User: What is the target?

Reply: It is a bacterial Roadblock/LC7 domain-containing protein, possibly just one domain of it. The binding site covers the N-terminal segment and first helix, the last helix and its tail, and a neighboring loop.

User: Here are the sequences, each numbered sequentially, with no antibody numbering scheme.

Target: MKLHPEAEAFCREKLGGLIDRCEGAYGAILSTIDGNELTAATQRELPTSRIAAMSSSLVALGETMAREARQQACKFVIVENSDGYAVTMRITPRLVLTSFAGKQANLGMLLSSSRATADVIASSVKTS

Starting nanobody: QVQLVESGGGLVQAGGSLRLSCAASGSVFDFISIGWYRQAPGKERELVAAINFNGGTNYADSVKGRFTISRDNAKNTVYLQMNSLKPEDTAVYYCNFHVLAYEGNDLGVEPYWGKGTPVTVSS

The two are predicted to dock like this:
Amino acid sequence: MKLHPEAEAFCREKLGGLIDRCEGAYGAILSTIDGNELTAATQRELPTSRIAAMSSSLVALGETMAREARQQACKFVIVENSDGYAVTMRITPRLVLTSFAGKQANLGMLLSSSRATADVIASSVKTS
Amino acid sequence: QVQLVESGGGLVQAGGSLRLSCAASGSVFDFISIGWYRQAPGKERELVAAINFNGGTNYADSVKGRFTISRDNAKNTVYLQMNSLKPEDTAVYYCNFHVLAYEGNDLGVEPYWGKGTPVTVSS
Repeated sequence: MKLHPEAEAFCREKLGGLIDRCEGAYGAILSTIDGNELTAATQRELPTSRIAAMSSSLVALGETMAREARQQACKFVIVENSDGYAVTMRITPRLVLTSFAGKQANLGMLLSSSRATADVIASSVKTS
Repeated sequence: QVQLVESGGGLVQAGGSLRLSCAASGSVFDFISIGWYRQAPGKERELVAAINFNGGTNYADSVKGRFTISRDNAKNTVYLQMNSLKPEDTAVYYCNFHVLAYEGNDLGVEPYWGKGTPVTVSS
């Protein structure tokens, strides 16, 4: 999947808004469910292409686990690390949002800010 | 479902002014850009003015200096102030939102059109 220039500018601005609104957030990546990076906003150096591939795998595993446990849809995957958080969520059938925040961030704020950004992008996609 | 409703058109003498409005109704979404296009009888639809999500504007050469596009984010409304109108400006004016849309295996932008508002400029 390719992201056309106007679409890329729009999505990148929304990712930047997530980082600006959520204290401690330092990265947000929009990618495909197939693991391809589309665009990113970062305040630290991140291997965004590799993270996009990992995010696809995390979503696939989370969805499989939810199905096997009969818990229906996987809403998001949270990775709590020693020095921060990563949150990955499917936002449309084709798109994935992954966000990063440091240890001092509020996880609830990261989740809510990530969902708000995801909802803006998803609702901006024309549905037939 | 979002609907676009244009208003402010009508009959005006050459040299006069009109202000067109375009309001979105339905689900709230953010747009990539909003534009005004016009179509005179027997002609193709042409861009008149556009404003993008970060406030950048673009105008057709034939209207530069006479028309001004603006938006009111609180009301999700875009305006076209049309000054120094000429008979050549006679057309149906359409507002249009550009939204994200899939194009096969690509994610791009597609127009979402209003129904149009007629403007007639008499000599």

How do they meet?

Reply: The structures and binding outcomes discussed here are all computed, not measured. The binder's CDR1 and CDR2 sit against the first helix, around target F10, while CDR3 touches both ends of the target chain and the loop carrying R94. Each round mutates the template, the best design so far, and is compared with it.

User: Round 1 is A101W in the binder's CDR3. What happens?

Reply: It is predicted to weaken binding, so the template stays. A101 only grazes target K126, and with tryptophan there is no reliable pose. The large ring may not fit, but there are no contacts to confirm that.

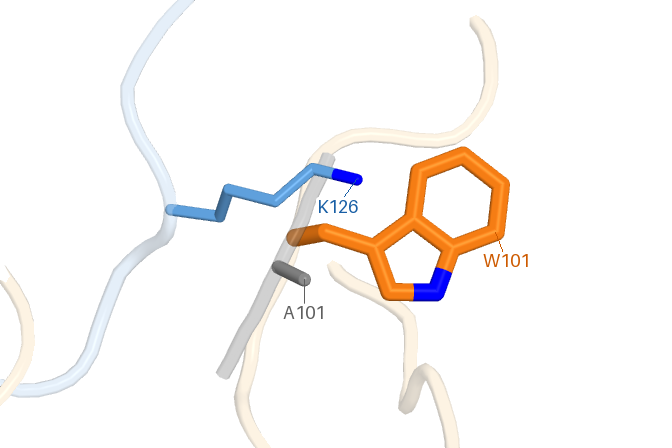
A101W is shown near target K126, with the old side chain gray, the new one orange and target residues blue. The close-ups each come from a single predicted structure, whose polar contacts are dashed; some don't hold up in repeat predictions, and the text doesn't count them.

User: What about G108V with V109W, both in CDR3?

Reply: The pair is computed to be unfavorable and is dropped. In the template, G108 brushes target H4 and A7, and V109 rests on E6 and A7. The variant cannot be placed with confidence. Added bulk could crowd the helix, though either mutation might be responsible.

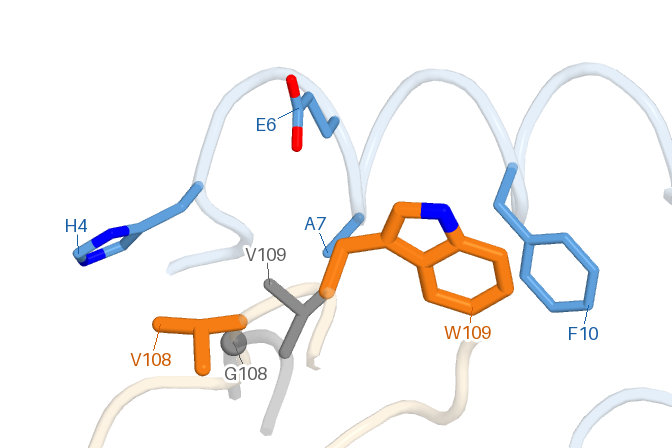
G108V and V109W are shown with target H4, E6, A7 and F10.

User: And F31L in CDR1 with L107N in CDR3?

Reply: This design is far inferior by the score, leaving the template unchanged. F31 hardly reaches target F10, whereas L107 lies against L3 and forms backbone hydrogen bonds with K2 and H4. Polar asparagine plausibly suits L3 poorly, but the variant has no dependable pose, and the two effects cannot be separated.

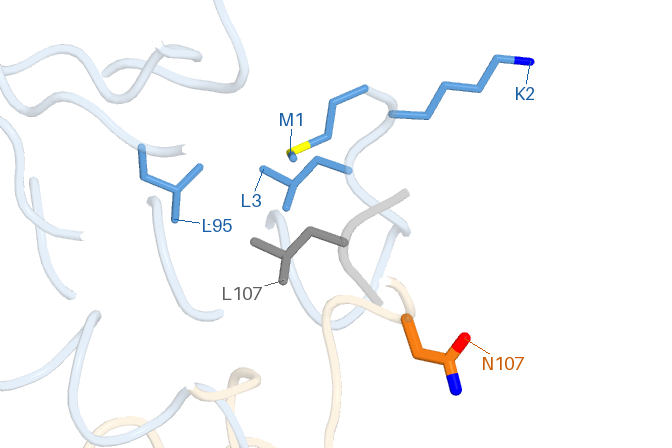
L107N is shown near target M1, K2, L3 and L95, with the variant overlaid on the template's pose.

User: What does Y102F do in CDR3?

Reply: It is predicted to strengthen binding and enters the template. The tyrosine contacts target M1, R94 and V125 and hydrogen-bonds to T92. Phenylalanine, lacking the hydroxyl, settles against R94 and L95, perhaps a better setting for a nonpolar ring. Elsewhere, binder H98 gains a hydrogen bond to target E6, binder E110 reaches K126, and binder D106 trades its H4 contacts for packing on K2.

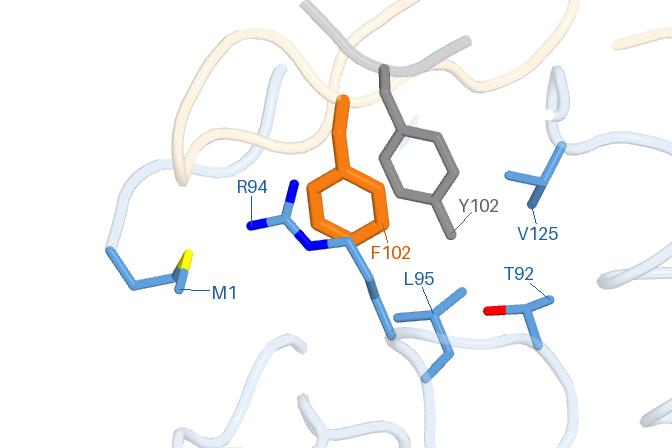
Y102F is shown with target M1, T92, R94, L95 and V125.

User: Round 5 is N105G, also in CDR3. How does it fare?

Reply: It is predicted to be harmful and is not kept. N105 touches target M1 and hydrogen-bonds to R94, while glycine makes only glancing contact. Binder S33 and H98 also lose their hydrogen bonds to target E6, so the asparagine may help steady the wider interface.

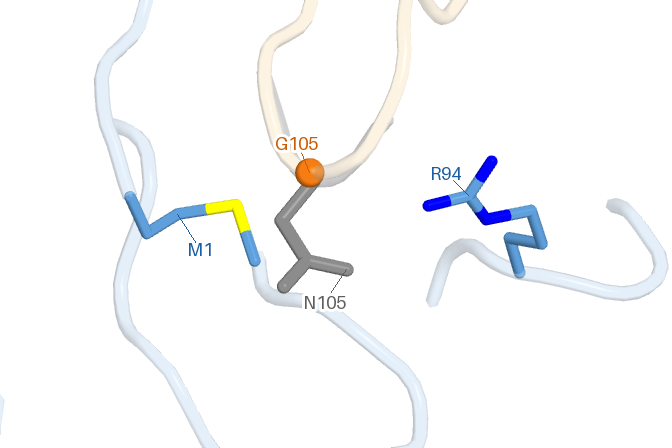
N105G is shown with target M1 and R94.

User: What of G104A with Y112P, both in CDR3?

Reply: Together they are predicted to diminish binding sharply, and the template stands. The backbone of G104 hydrogen-bonds to target R94, and Y112 skims K126. No trustworthy pose emerges for the variant. Replacing glycine and introducing proline both restrict the backbone, so either could distort the loop.

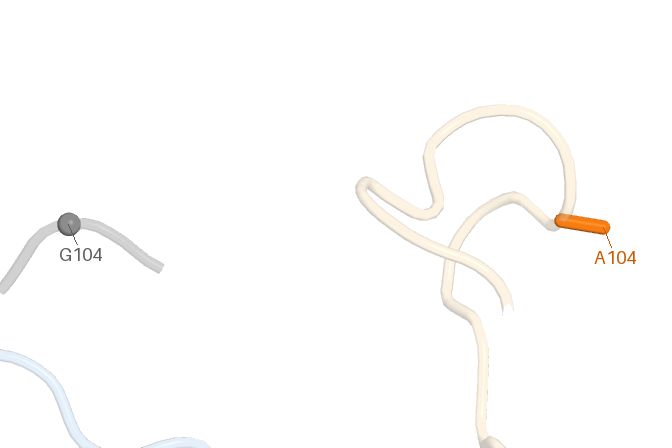
G104A is shown overlaid on the template's pose, with no target residue close enough to draw.

User: How about F29Y with D30N in CDR1?

Reply: They are predicted to boost binding greatly, and both join the template. F29 has no stable contact, but Y29 lies against target V125 and K126 and hydrogen-bonds to the backbone of T127. D30 touches target V120 and bonds to S124 through its backbone. N30 keeps that bond, adds hydrogen bonds with S124 and the S123 backbone, and nestles against both serines. Binder L107 also reaches target L38. CDR1 appears to grip the target's C-terminal end better, though this round cannot divide the credit.

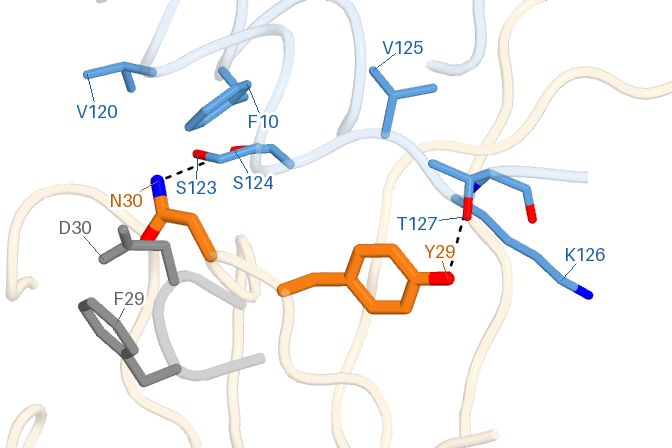
F29Y and D30N are shown with target F10, V120 and S123 through T127, with the old binder overlaid on the new pose.

User: Round 8 is L107R in CDR3. What is the result?

Reply: It is computed to be strongly unfavorable, so leucine stays. Arginine keeps the backbone pairing with target H4 and bonds to the backbone of K2, but gives up leucine's packing against L3 and L38. The pose shifts, and binder Y29 loses V125 and T127. This hydrophobic patch probably suits a charged side chain poorly, consistent with the polar replacement in round 3.

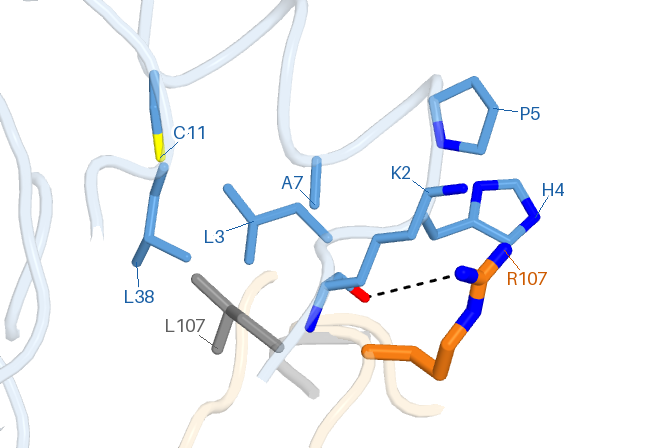
L107R is shown with target K2, L3, H4, P5, A7, C11 and L38.

User: And S33I in CDR1?

Reply: The variant is inferior by the score and is set aside. Serine hydrogen-bonds to target E6, while isoleucine can only lean against it, probably leaving the carboxylate short of a partner. Binder Y29 also leaves target V125, K126 and T127 for S123.

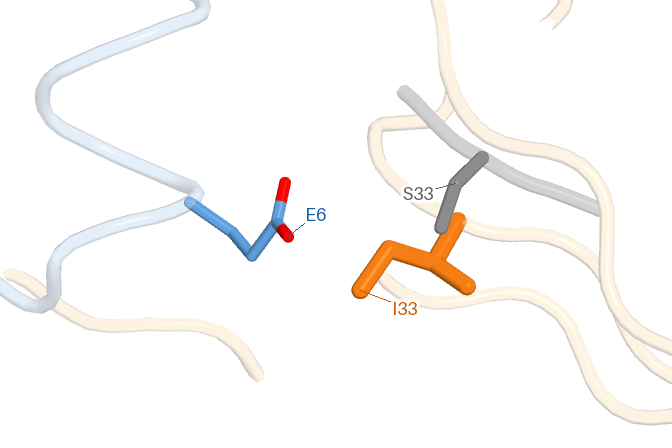
S33I is shown with target E6.

User: What happens with N105G and G108D in CDR3?

Reply: Binding is predicted to weaken greatly, and neither is kept. Glycine at 105 again forfeits the hydrogen bond to target R94, while D108 presses against H4, which G108 only brushes. Binder H98 loses its bond to E6, and binder L107 loses L38. The drop exceeds that of N105G alone, hinting that aspartate adds a cost, but the templates differ.

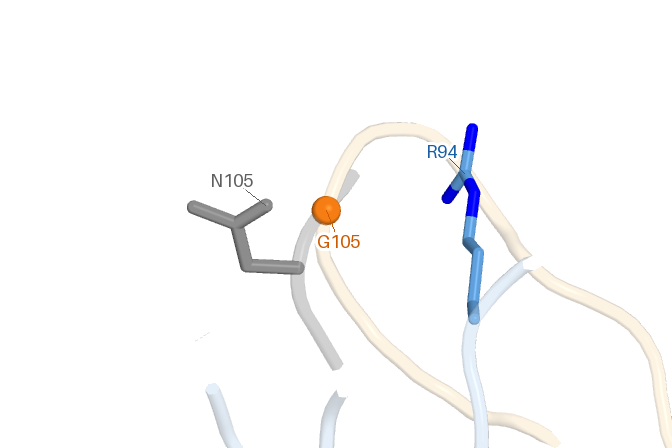
N105G is shown with target R94.

User: What about L100F in CDR3?

Reply: It is predicted to be very harmful, so the template keeps L100. Leucine sits between the helices, against target A7, F10, S124 and V125, with backbone hydrogen bonds to S124 and K126. Phenylalanine retains all of this and reaches C11, so its own contacts do not explain the result. The larger ring may displace its neighbors, since binder V109 loses target A7 and binder L107 loses L38.

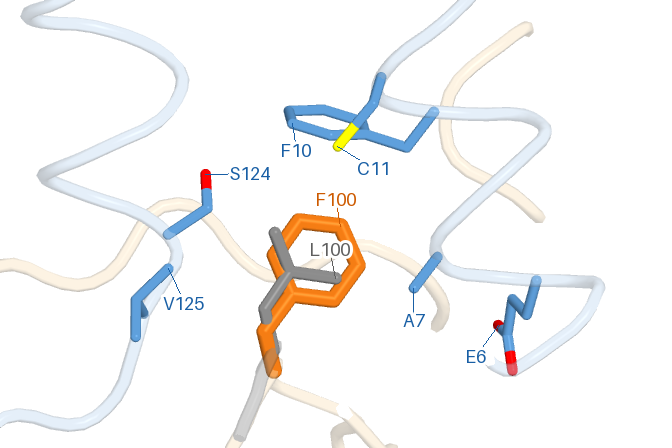
L100F is shown with target E6, A7, F10, C11, S124 and V125.

User: Round 12 combines N30D in CDR1 with F53V in CDR2. How does that go?

Reply: The combination is computed to be unfavorable and is not adopted. D30 stays beside target S123 and hydrogen-bonds to it, but keeps only its backbone bond to S124. F53 covers target A9, F10 and E13, whereas the smaller valine reaches only F10. Binder N54 gains a hydrogen bond to target K14. The cost cannot be assigned to either mutation here.

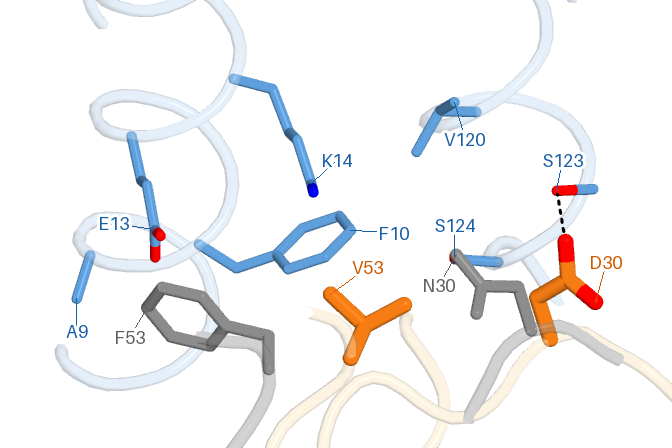
N30D and F53V are shown with target A9, F10, E13, K14, V120, S123 and S124.

User: And Y29V in CDR1 with F102Y in CDR3?

Reply: By the score, this variant is far inferior, and the template holds. Valine loses the tyrosine's contacts along the target's tail and merely grazes S123. Y102 returns to target M1, R94, V125 and T92, giving up L95. Round 4 already favors phenylalanine there, so losing Y29 may add to the cost, though its share is not isolated.

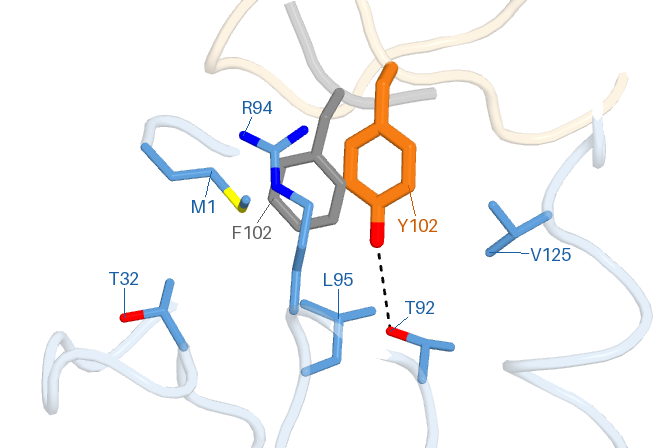
F102Y is shown with target M1, T32, T92, R94, L95 and V125.

User: What does N30D do alone?

Reply: It is predicted to diminish binding substantially, so N30 remains. Aspartate turns toward target F10 and forms a salt bridge with K14, abandoning S123 and keeping only the backbone bond to S124. The neutral amide, which can donate as well as accept hydrogen bonds, seems better suited to this helix end. The drop is larger than in round 12, where D30 stays near S123, so that round does not show that F53V is itself harmful.

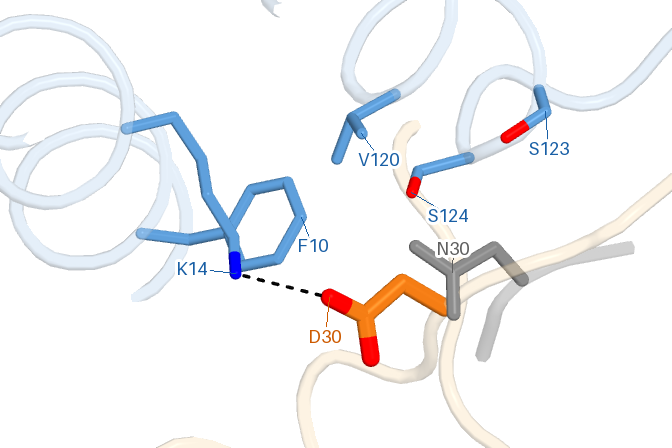
N30D is shown with target F10, K14, V120, S123 and S124.

User: How about F102G with Y112W in CDR3?

Reply: They are computed to be highly unfavorable and are discarded. Glycine removes the ring lying against target R94 and L95, and W112 loses even the tyrosine's faint contact with K126. The pose shifts, loosening CDR1's hold on S123, V125 and T127. The missing ring is the likelier cause, but the two mutations are not separated.

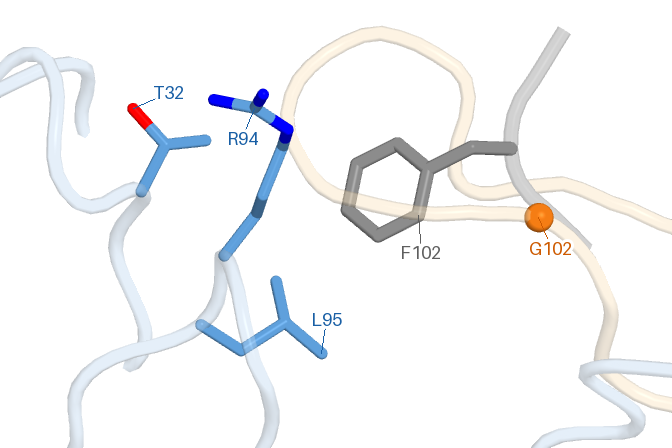
F102G is shown with target T32, R94 and L95.

User: Which design is best overall?

Reply: The template from round 7, carrying F29Y, D30N and Y102F. It is predicted to bind far better than the starting nanobody, and its modelled interface is confident.

Final design: QVQLVESGGGLVQAGGSLRLSCAASGSVYNFISIGWYRQAPGKERELVAAINFNGGTNYADSVKGRFTISRDNAKNTVYLQMNSLKPEDTAVYYCNFHVLAFEGNDLGVEPYWGKGTPVTVSS

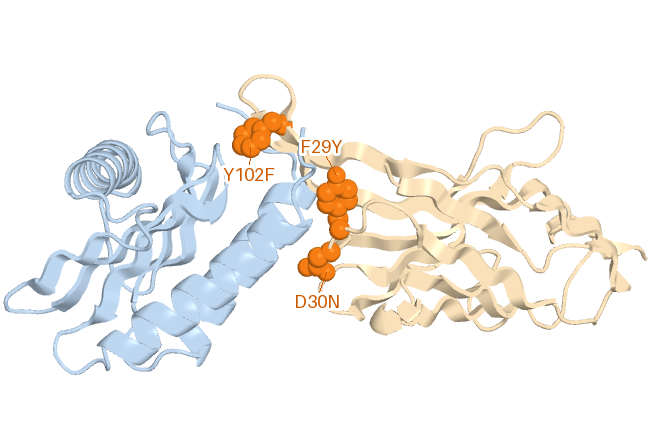
The final complex is shown with the target pale blue, the binder pale orange and the side chains that differ from the start as orange spheres.

User: What does this target want from a binder?

Reply: The predictions favor hydrophobic side chains of the right size in CDR3: leucine at binder 100 between the helices, phenylalanine at 102 against target R94 and L95, and leucine at 107 against L3 and L38. They also favor hydrogen-bonding partners, with binder N30 at target S123 and S124, S33 at E6 and N105 at R94. Binder Y29 along the tail and F53 on the first helix contribute contacts, though neither is tested alone.

They disfavor aspartate at binder 30, isoleucine at 33, extra bulk at 100 or 101, glycine at 105 and arginine at 107. Replacing the glycines at 104 and 108 also looks risky, on the weaker evidence of paired mutations.